The target is small ribosomal subunit protein bS6.

Target sequence: MAQYELMYILKPDLGDEALQEDIEKFSQMIQTAGGAVEKTDKWGRRKLAYEIQGYTEGFYVVVNFTGSGDIANEITRILRINDDVIRSIVVRLDD

Starting minibinder sequence: SRARRARELEEAIQAGTKLTYYVLTGRPRKAREVARELMRLAREREGKAREVAEAYVRFYRESQ

Backbone model:
Amino acid sequence: MAQYELMYILKPDLGDEALQEDIEKFSQMIQTAGGAVEKTDKWGRRKLAYEIQGYTEGFYVVVNFTGSGDIANEITRILRINDDVIRSIVVRLDD
Amino acid sequence: SRARRARELEEAIQAGTKLTYYVLTGRPRKAREVARELMRLAREREGKAREVAEAYVRFYRESQ
Repeated sequence: MAQYELMYILKPDLGDEALQEDIEKFSQMIQTAGGAVEKTDKWGRRKLAYEIQGYTEGFYVVVNFTGSGDIANEITRILRINDDVIRSIVVRLDD
Repeated sequence: SRARRARELEEAIQAGTKLTYYVLTGRPRKAREVARELMRLAREREGKAREVAEAYVRFYRESQ
């Protein structure tokens, strides 16, 4: 088991209900896979350094979780194919 | 080639995402390492990859 930090950026034009639904869904995916979500921090809308898919801002979410590398890989894959997610990164904190 | 340009663009985007993460989470040594990589890419790449790298270098400099 290792400590991970996930940052993902959602499309800024999602409604509040859709944003919360996505946040809950990704948290549940980590938990269902056997991980433990320690903290979810909604950083809100922030300007992007580089325009992505025509967006100049995005909704930033940071999640701290513990689990196996398999969980980190699976959440990375899911976020890359989700239409609401502009960018994501998973970092192992004890690296 | 088209494959090379795609790889170079992906390289710049991934480094930029990593830089953003390290800046926003307050990891200045890691941010600096990635910023140096992006500065190198901005000098060595062409086209879209260079544009991306330059944008993230500006972001880094403004965050200091």

Every structure and binding outcome described here comes from computation rather than experiment.

Once Arg27Met/Lys30Tyr is made in the starting binder, the predicted interaction with the target is severely undermined. Binder Arg27, in a loop, only grazes target Glu5 and Leu93, while Lys30 in helix 2 has no lasting partner. The variant cannot be placed reliably on the target. Losing two positive charges may matter, but such sparse contacts do not explain the drop. The starting design remains the parent, the best design so far, on which the next step builds.

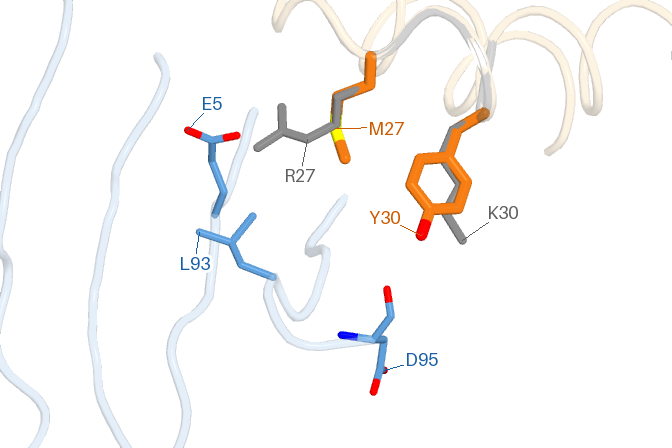
Arg27Met/Lys30Tyr is overlaid on the parent's pose near target Glu5, Leu93 and Asp95, with old side chains gray, new ones orange and target residues blue. Only one of the repeated predictions is pictured each time, with dashes for its possible hydrogen bonds; the text follows the consensus of the predictions, so the two can differ.

The Ala55Val/Tyr56Trp mutant is expected to bind the target less avidly than the parent. In binder helix 3, Ala55 rests on target Tyr50, and Tyr56 on target Ala49 and Tyr50, both in a loop. The larger replacements keep these contacts, and valine also reaches Ala49. The extra bulk may fit this loop poorly, though either replacement could be responsible.

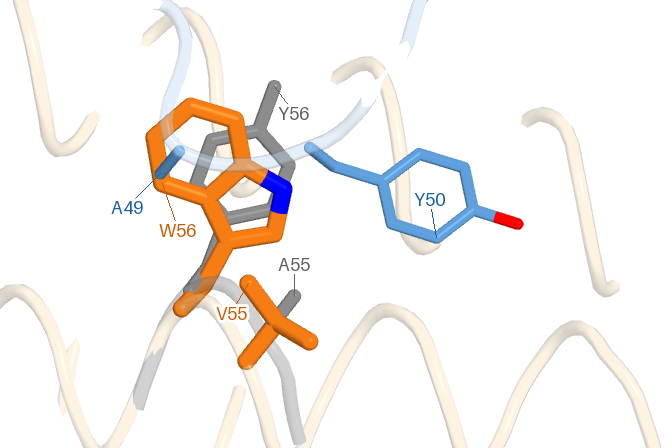
Ala55Val/Tyr56Trp is shown beside target Ala49 and Tyr50.

As long as Ile13Gln/Tyr56Gly is included, the binder is predicted to track the parent closely. Ile13 in binder helix 1 lies against target Arg87. Glutamine keeps that contact, reaches target Tyr50 and forms hydrogen bonds with both, the one to Tyr50 involving backbone. Binder Thr20 also meets target Tyr60. Glycine, however, leaves binder position 56 only brushing target Ala49. Gains and losses may cancel, and the pair is not kept.

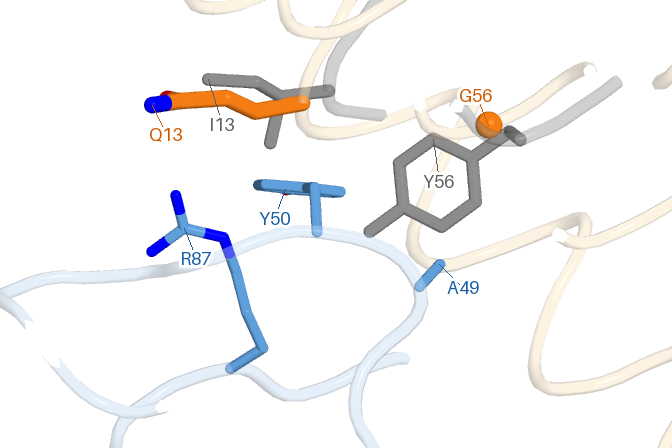
Ile13Gln/Tyr56Gly is shown with target Ala49, Tyr50 and Arg87.

Consider Lys30Arg. Relative to the parent, the computed affinity is neither raised nor lowered. Neither side chain makes a persistent contact with the target from binder helix 2, and the positive charge is conserved, which probably explains the indifference. Lysine stays.

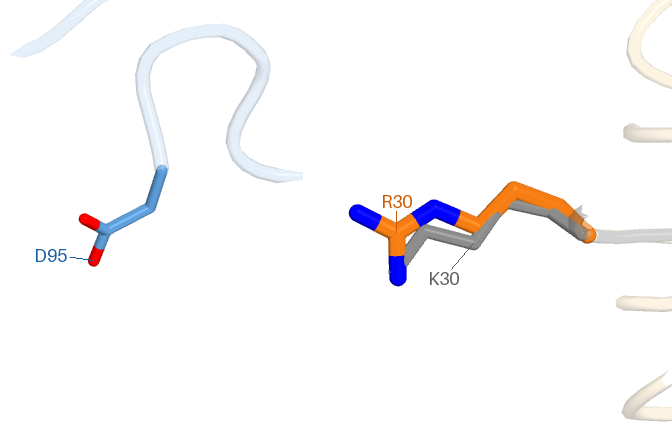
Lys30Arg is shown with target Asp95.

Introducing Lys18Trp/Val52Leu is predicted to lower binding to the target. In the parent, Lys18 of helix 1 leans on target Ile89, and Val52 of helix 3 on target Tyr50. Both replacements add bulk, so crowding is possible, but the variant has no dependable bound structure in which to check this. Both are dropped.

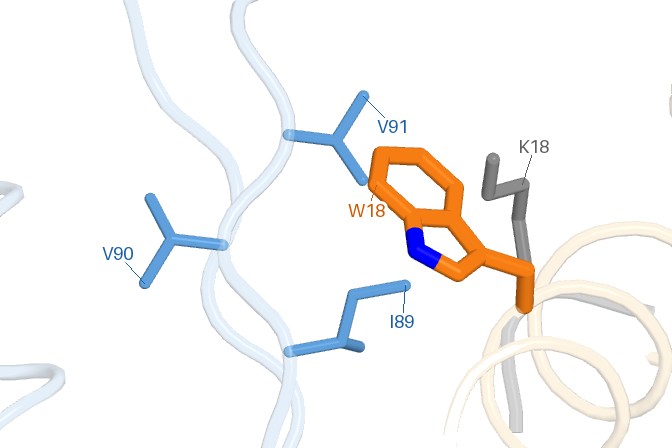
Lys18Trp is shown near target Ile89, Val90 and Val91.

In terms of predicted binding, Tyr56Leu is neither a gain nor a loss relative to the parent. Leucine covers target Ala49 and Tyr50 as tyrosine does. Binder Ala55 loses touch with target Tyr50 while Ile13 gains it, and binder Thr20 meets target Tyr60. An aromatic ring thus seems unnecessary at position 56, although the parent keeps its tyrosine.

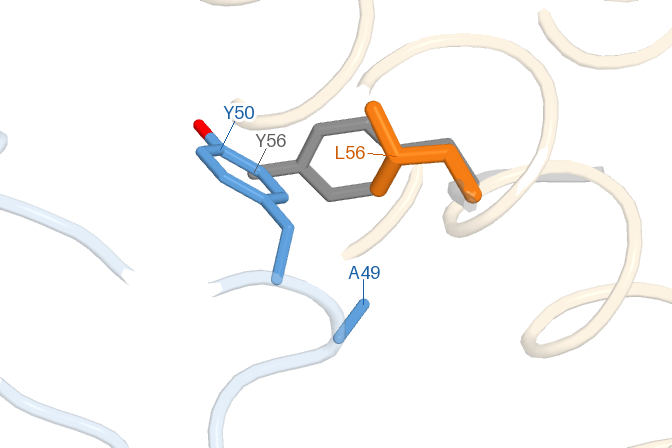
Tyr56Leu is shown against target Ala49 and Tyr50.

Once Leu24Trp is made, the modelled interaction with the target is greatly strengthened. Leu24 in binder helix 1 sits against Trp43 and Tyr60 on the target's strands. Tryptophan retains both and extends to target Arg46. Its broad indole ring plausibly suits this patch, since it can lie against aromatic rings and arginine side chains alike.

Contacts also shift elsewhere. Binder Glu10 gains a salt bridge to target Arg87, binder Ile13 reaches target Ile52, and binder Gln14 hydrogen-bonds to the backbone of target Ser88. Binder Thr17 and Tyr56 let go of target Ile89 and Tyr50, respectively. This variant becomes the parent.

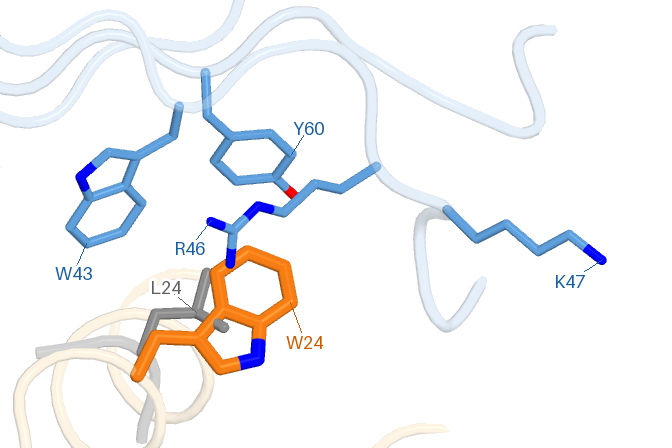
Leu24Trp is shown among target Trp43, Arg46, Lys47 and Tyr60.

The Ala55Ser mutant is expected to bind less avidly than the new parent. Both side chains touch target Tyr50 from helix 3, so no lost contact explains the decline. A possible reason is that serine presses a hydroxyl, which is costly to remove from water, against a ring better matched by alanine's methyl group. Alanine stays.

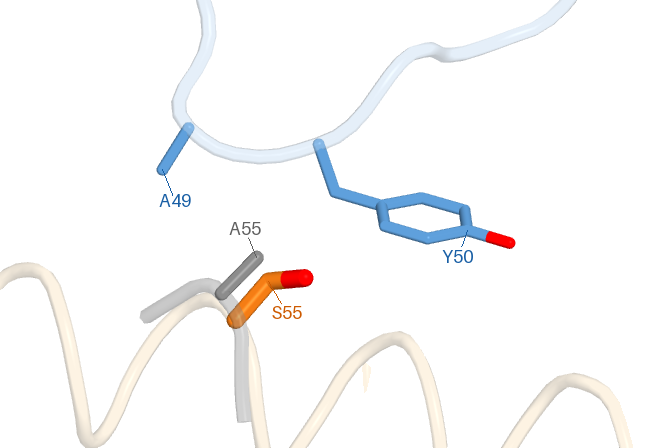
Ala55Ser is shown next to target Ala49 and Tyr50.

With Lys18Tyr/Tyr22Val included, the binder is predicted to underperform the parent. In helix 1, position 18 trades its contact with target Ile89 for one with Val91. Binder Tyr22 only skims Val91, and the shorter valine finds no regular partner. Valine also favors helices less, which may contribute, but the two effects cannot be separated. The pair is set aside.

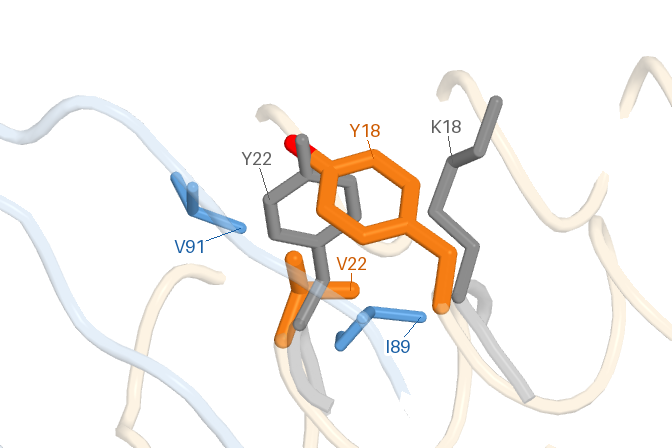
Lys18Tyr/Tyr22Val is shown with target Ile89 and Val91.

Consider Thr25Ser/Val52Ser. Relative to the parent, the predicted affinity is raised. Binder position 25 in helix 1 still touches target Trp43, and position 52 in helix 3 still touches target Tyr50. Binder Ile13 and Tyr56 now also meet Tyr50, whereas binder Glu51 loses its hydrogen bond and packing there, and Lys18 eases away from target Ile89. Trimming two branched side chains may let the helices settle more comfortably, though neither replacement can be credited alone. Both are carried forward.

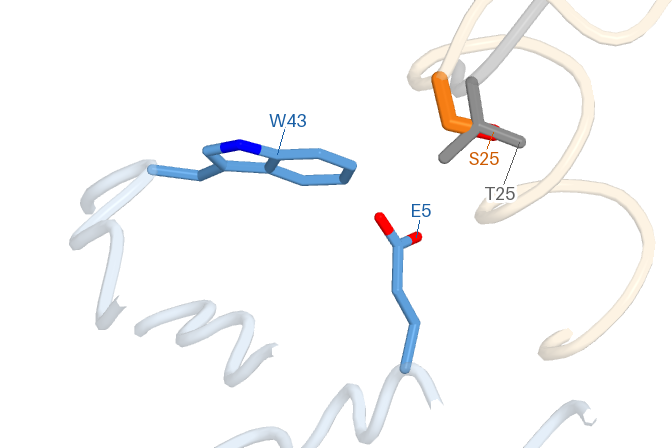
Thr25Ser is shown near target Glu5 and Trp43.

Introducing Tyr21Ile/Glu51Met is predicted to lower binding sharply. Tyr21 in binder helix 1 hydrogen-bonds to target Glu5 and nestles among Glu5, Met7, Ile89 and Val91, while Glu51 in helix 3 hardly reaches target Tyr50 in this parent. No convincing bound arrangement emerges for the variant. Removing such a well-surrounded ring is a plausible cause, but the methionine may also contribute. The parent stands.

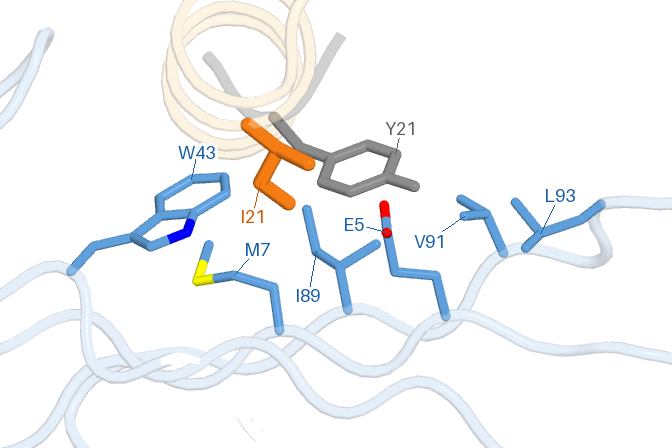
Tyr21Ile is shown among target Glu5, Met7, Ile89 and Val91.

In terms of computed binding, Ile13Leu/Lys18Tyr is an improvement over the parent. In helix 1, Leu13 keeps contact with target Ile52 and Arg87 but gives up Tyr50. Binder Tyr18 spreads across target Ile89 and Val91, a nonpolar surface that probably suits a ring, where lysine only grazes Ile89.

Binder Gln14 switches its hydrogen bond from the backbone of target Ser88 to Arg87, and binder Thr17 bonds to Arg87 too. Binder Glu51 regains its bond to target Tyr50 as Tyr56 leaves that ring. Lys18Tyr fares worse alongside Tyr22Val in the earlier parent, so it cannot be assumed to help by itself. The pair enters the parent.

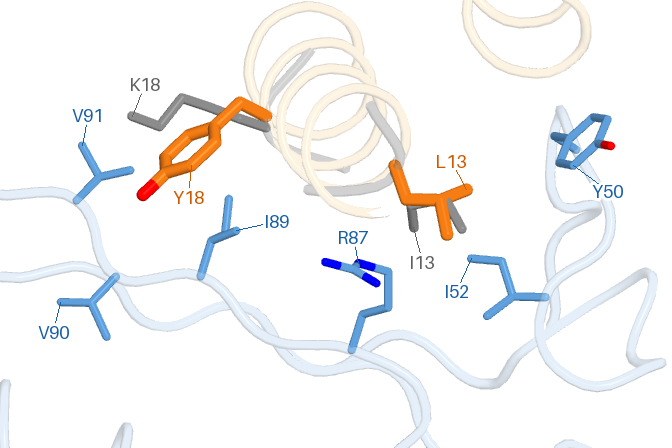
Ile13Leu/Lys18Tyr is shown with target Tyr50, Ile52, Arg87, Ile89 and Val91.

Once Trp24Val/Glu51Val is made, the predicted interaction is badly weakened. The step removes the binder's indole from target Trp43, Arg46 and Tyr60, along with the carboxylate that bonds to target Tyr50. The variant's position on the target is uncertain, but a short, nonpolar valine seems ill equipped for either role. Neither replacement is kept.

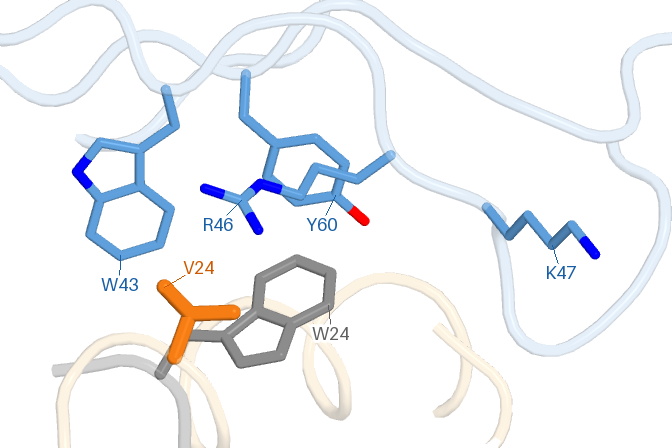
Trp24Val is shown beside target Trp43, Arg46, Lys47 and Tyr60.

The Tyr22Gln/Ala55Gly mutant is expected to bind far less avidly than the parent. Binder position 22 loses its faint contact with target Val91, and position 55 loses the methyl group resting on target Tyr50. The hydrogen bond from binder Glu51 to Tyr50 also disappears. Glycine may leave a gap and loosen helix 3, although the glutamine's share is unknown. The parent is unchanged.

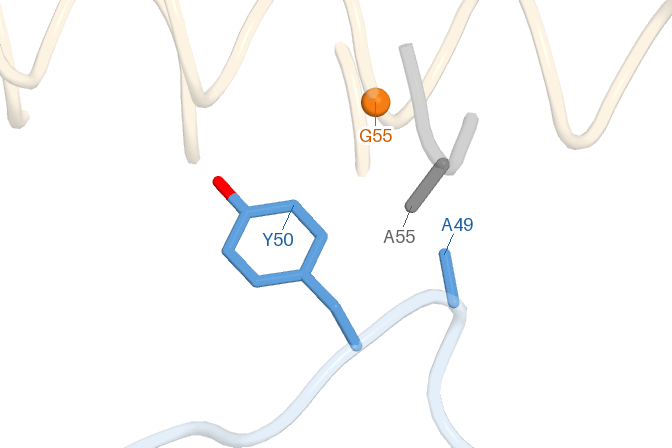
Ala55Gly is shown near target Ala49 and Tyr50.

With Glu51Met as its only replacement, the binder is predicted to fall far short of the parent. Glutamate lies against target Tyr50 and hydrogen-bonds to it, whereas methionine holds no stable contact. Binder Leu13, Tyr18 and Trp24 lose target Arg87, Val91 and Tyr60, respectively. In exchange, binder Ala12 meets target Tyr50, and the binder's Tyr56 and Tyr60 bond to the target backbone at Ala49 and Lys47. This suggests that the whole binder shifts into a poorer fit. Glutamate stays.

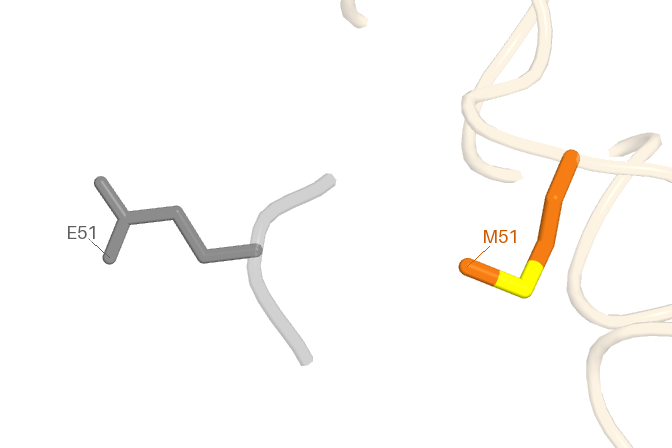
Glu51Met is shown with the parent overlaid on the variant's pose and no target residue near enough to draw.

Consider Tyr21Phe. Relative to the parent, the modelled affinity is essentially unchanged. The hydrogen bond to target Glu5 goes, but the ring still sits among target Glu5, Met7, Ile89 and Val91, and adds Trp43 and Val62. Binder Lys30 also bonds to the backbone of target Asp95. The hydroxyl appears dispensable, perhaps because the new contacts compensate. The parent retains tyrosine.

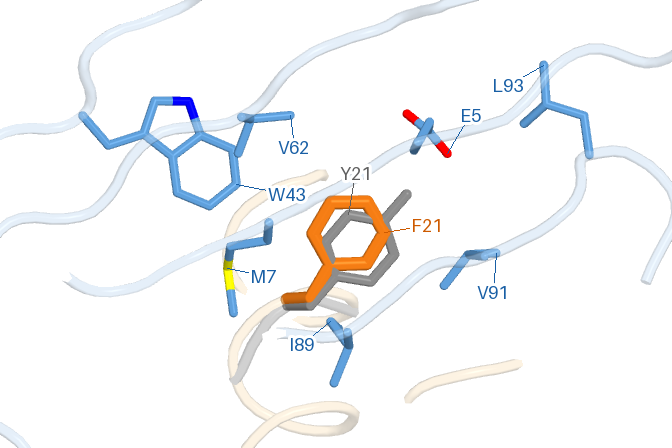
Tyr21Phe is shown among target Glu5, Met7, Trp43, Val62, Ile89 and Val91.

Introducing Gln14Glu/Glu51Met is expected to lower binding steeply. Position 14 in binder helix 1 turns its hydrogen bond with target Arg87 into a salt bridge, but Met51 again leaves target Tyr50. Binder Ala12, Leu13 and Leu38 meet that ring as Ser52 departs, and binder Tyr18 and Trp24 again lose target Val91 and Tyr60. The resemblance to Glu51Met alone points to methionine as the cause, with the salt bridge unable to compensate. The pair is discarded.

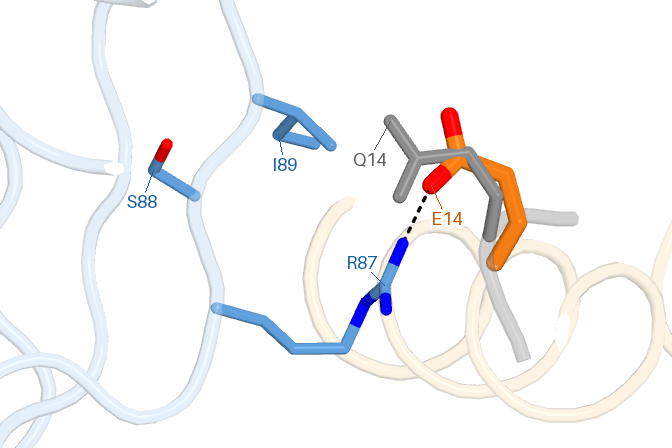
Gln14Glu is shown with target Arg87, Ser88 and Ile89.

In terms of predicted binding, Trp24Gln/Ser52Phe is a large setback from the parent. Glutamine lacks the broad ring that covers target Trp43, Arg46 and Tyr60, and phenylalanine adds bulk where the binder's serine meets target Tyr50. Either could disturb the fit, but there is no trustworthy model of the complex to tell them apart. Neither is adopted.

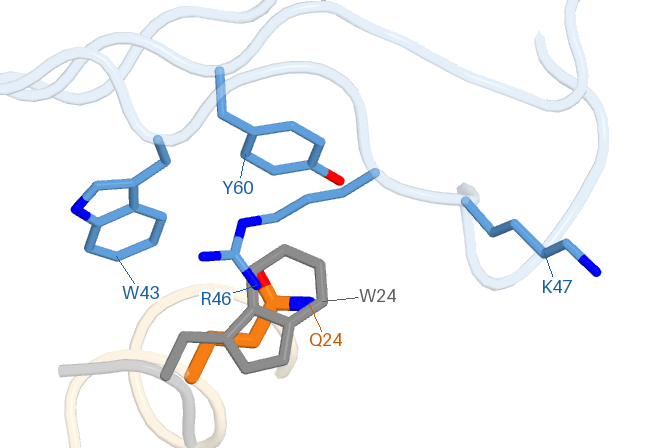
Trp24Gln is shown near target Trp43, Arg46, Lys47 and Tyr60.

Once Glu51Arg is made, the computed interaction is preserved much as in the parent. Arginine lies against target Tyr50 without the hydrogen bond, while binder Leu13 and Phe59 lose target Arg87 and Ala49, respectively. Since charge reversal is tolerated and methionine is not, this position may need a long, polar side chain that stays beside Tyr50 more than it needs a particular charge or bond. The parent is retained.

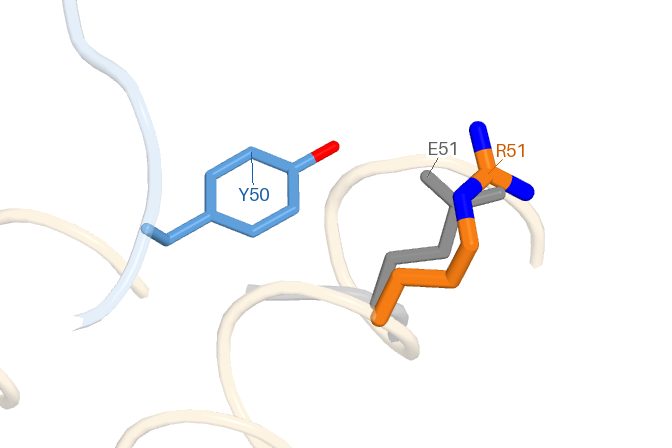
Glu51Arg is shown beside target Tyr50.

The best design overall carries Ile13Leu/Lys18Tyr/Leu24Trp/Thr25Ser/Val52Ser and is predicted to bind far better than the starting binder.

Final sequence: SRARRARELEEALQAGTYLTYYVWSGRPRKAREVARELMRLAREREGKARESAEAYVRFYRESQ

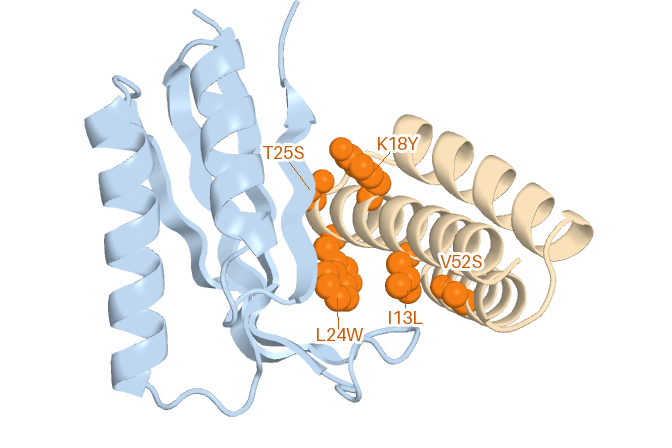
The whole final complex is shown with the target pale blue, the binder pale orange and side chains that differ from the start as orange spheres.

Against bS6, the predictions favor a binder whose helix 1 lays aromatic side chains across the target's strands. The clearest preference is tryptophan at binder position 24, facing target Trp43, Arg46 and Tyr60. Position 21 accepts tyrosine or phenylalanine over target Met7, Ile89 and Val91. Binder Leu13 and Tyr18 are favored as a pair, and the polar Glu10, Gln14 and Thr17 surround target Arg87.

From helix 3, the predictions favor small side chains against target Tyr50: alanine at binder position 55, and serine at 52 when paired with serine at 25 in helix 1. Position 51 suits a long, charged residue, either glutamate or arginine, while position 56 tolerates leucine in the starting design.

The single replacements to avoid are methionine at binder position 51 and serine at 55. On the less certain evidence of paired replacements, the predictions also disfavor removing the rings at 21, 22 or 24, adding bulk at 52 or 55, placing glycine at 55, and stripping the positive charges from 27 and 30 together.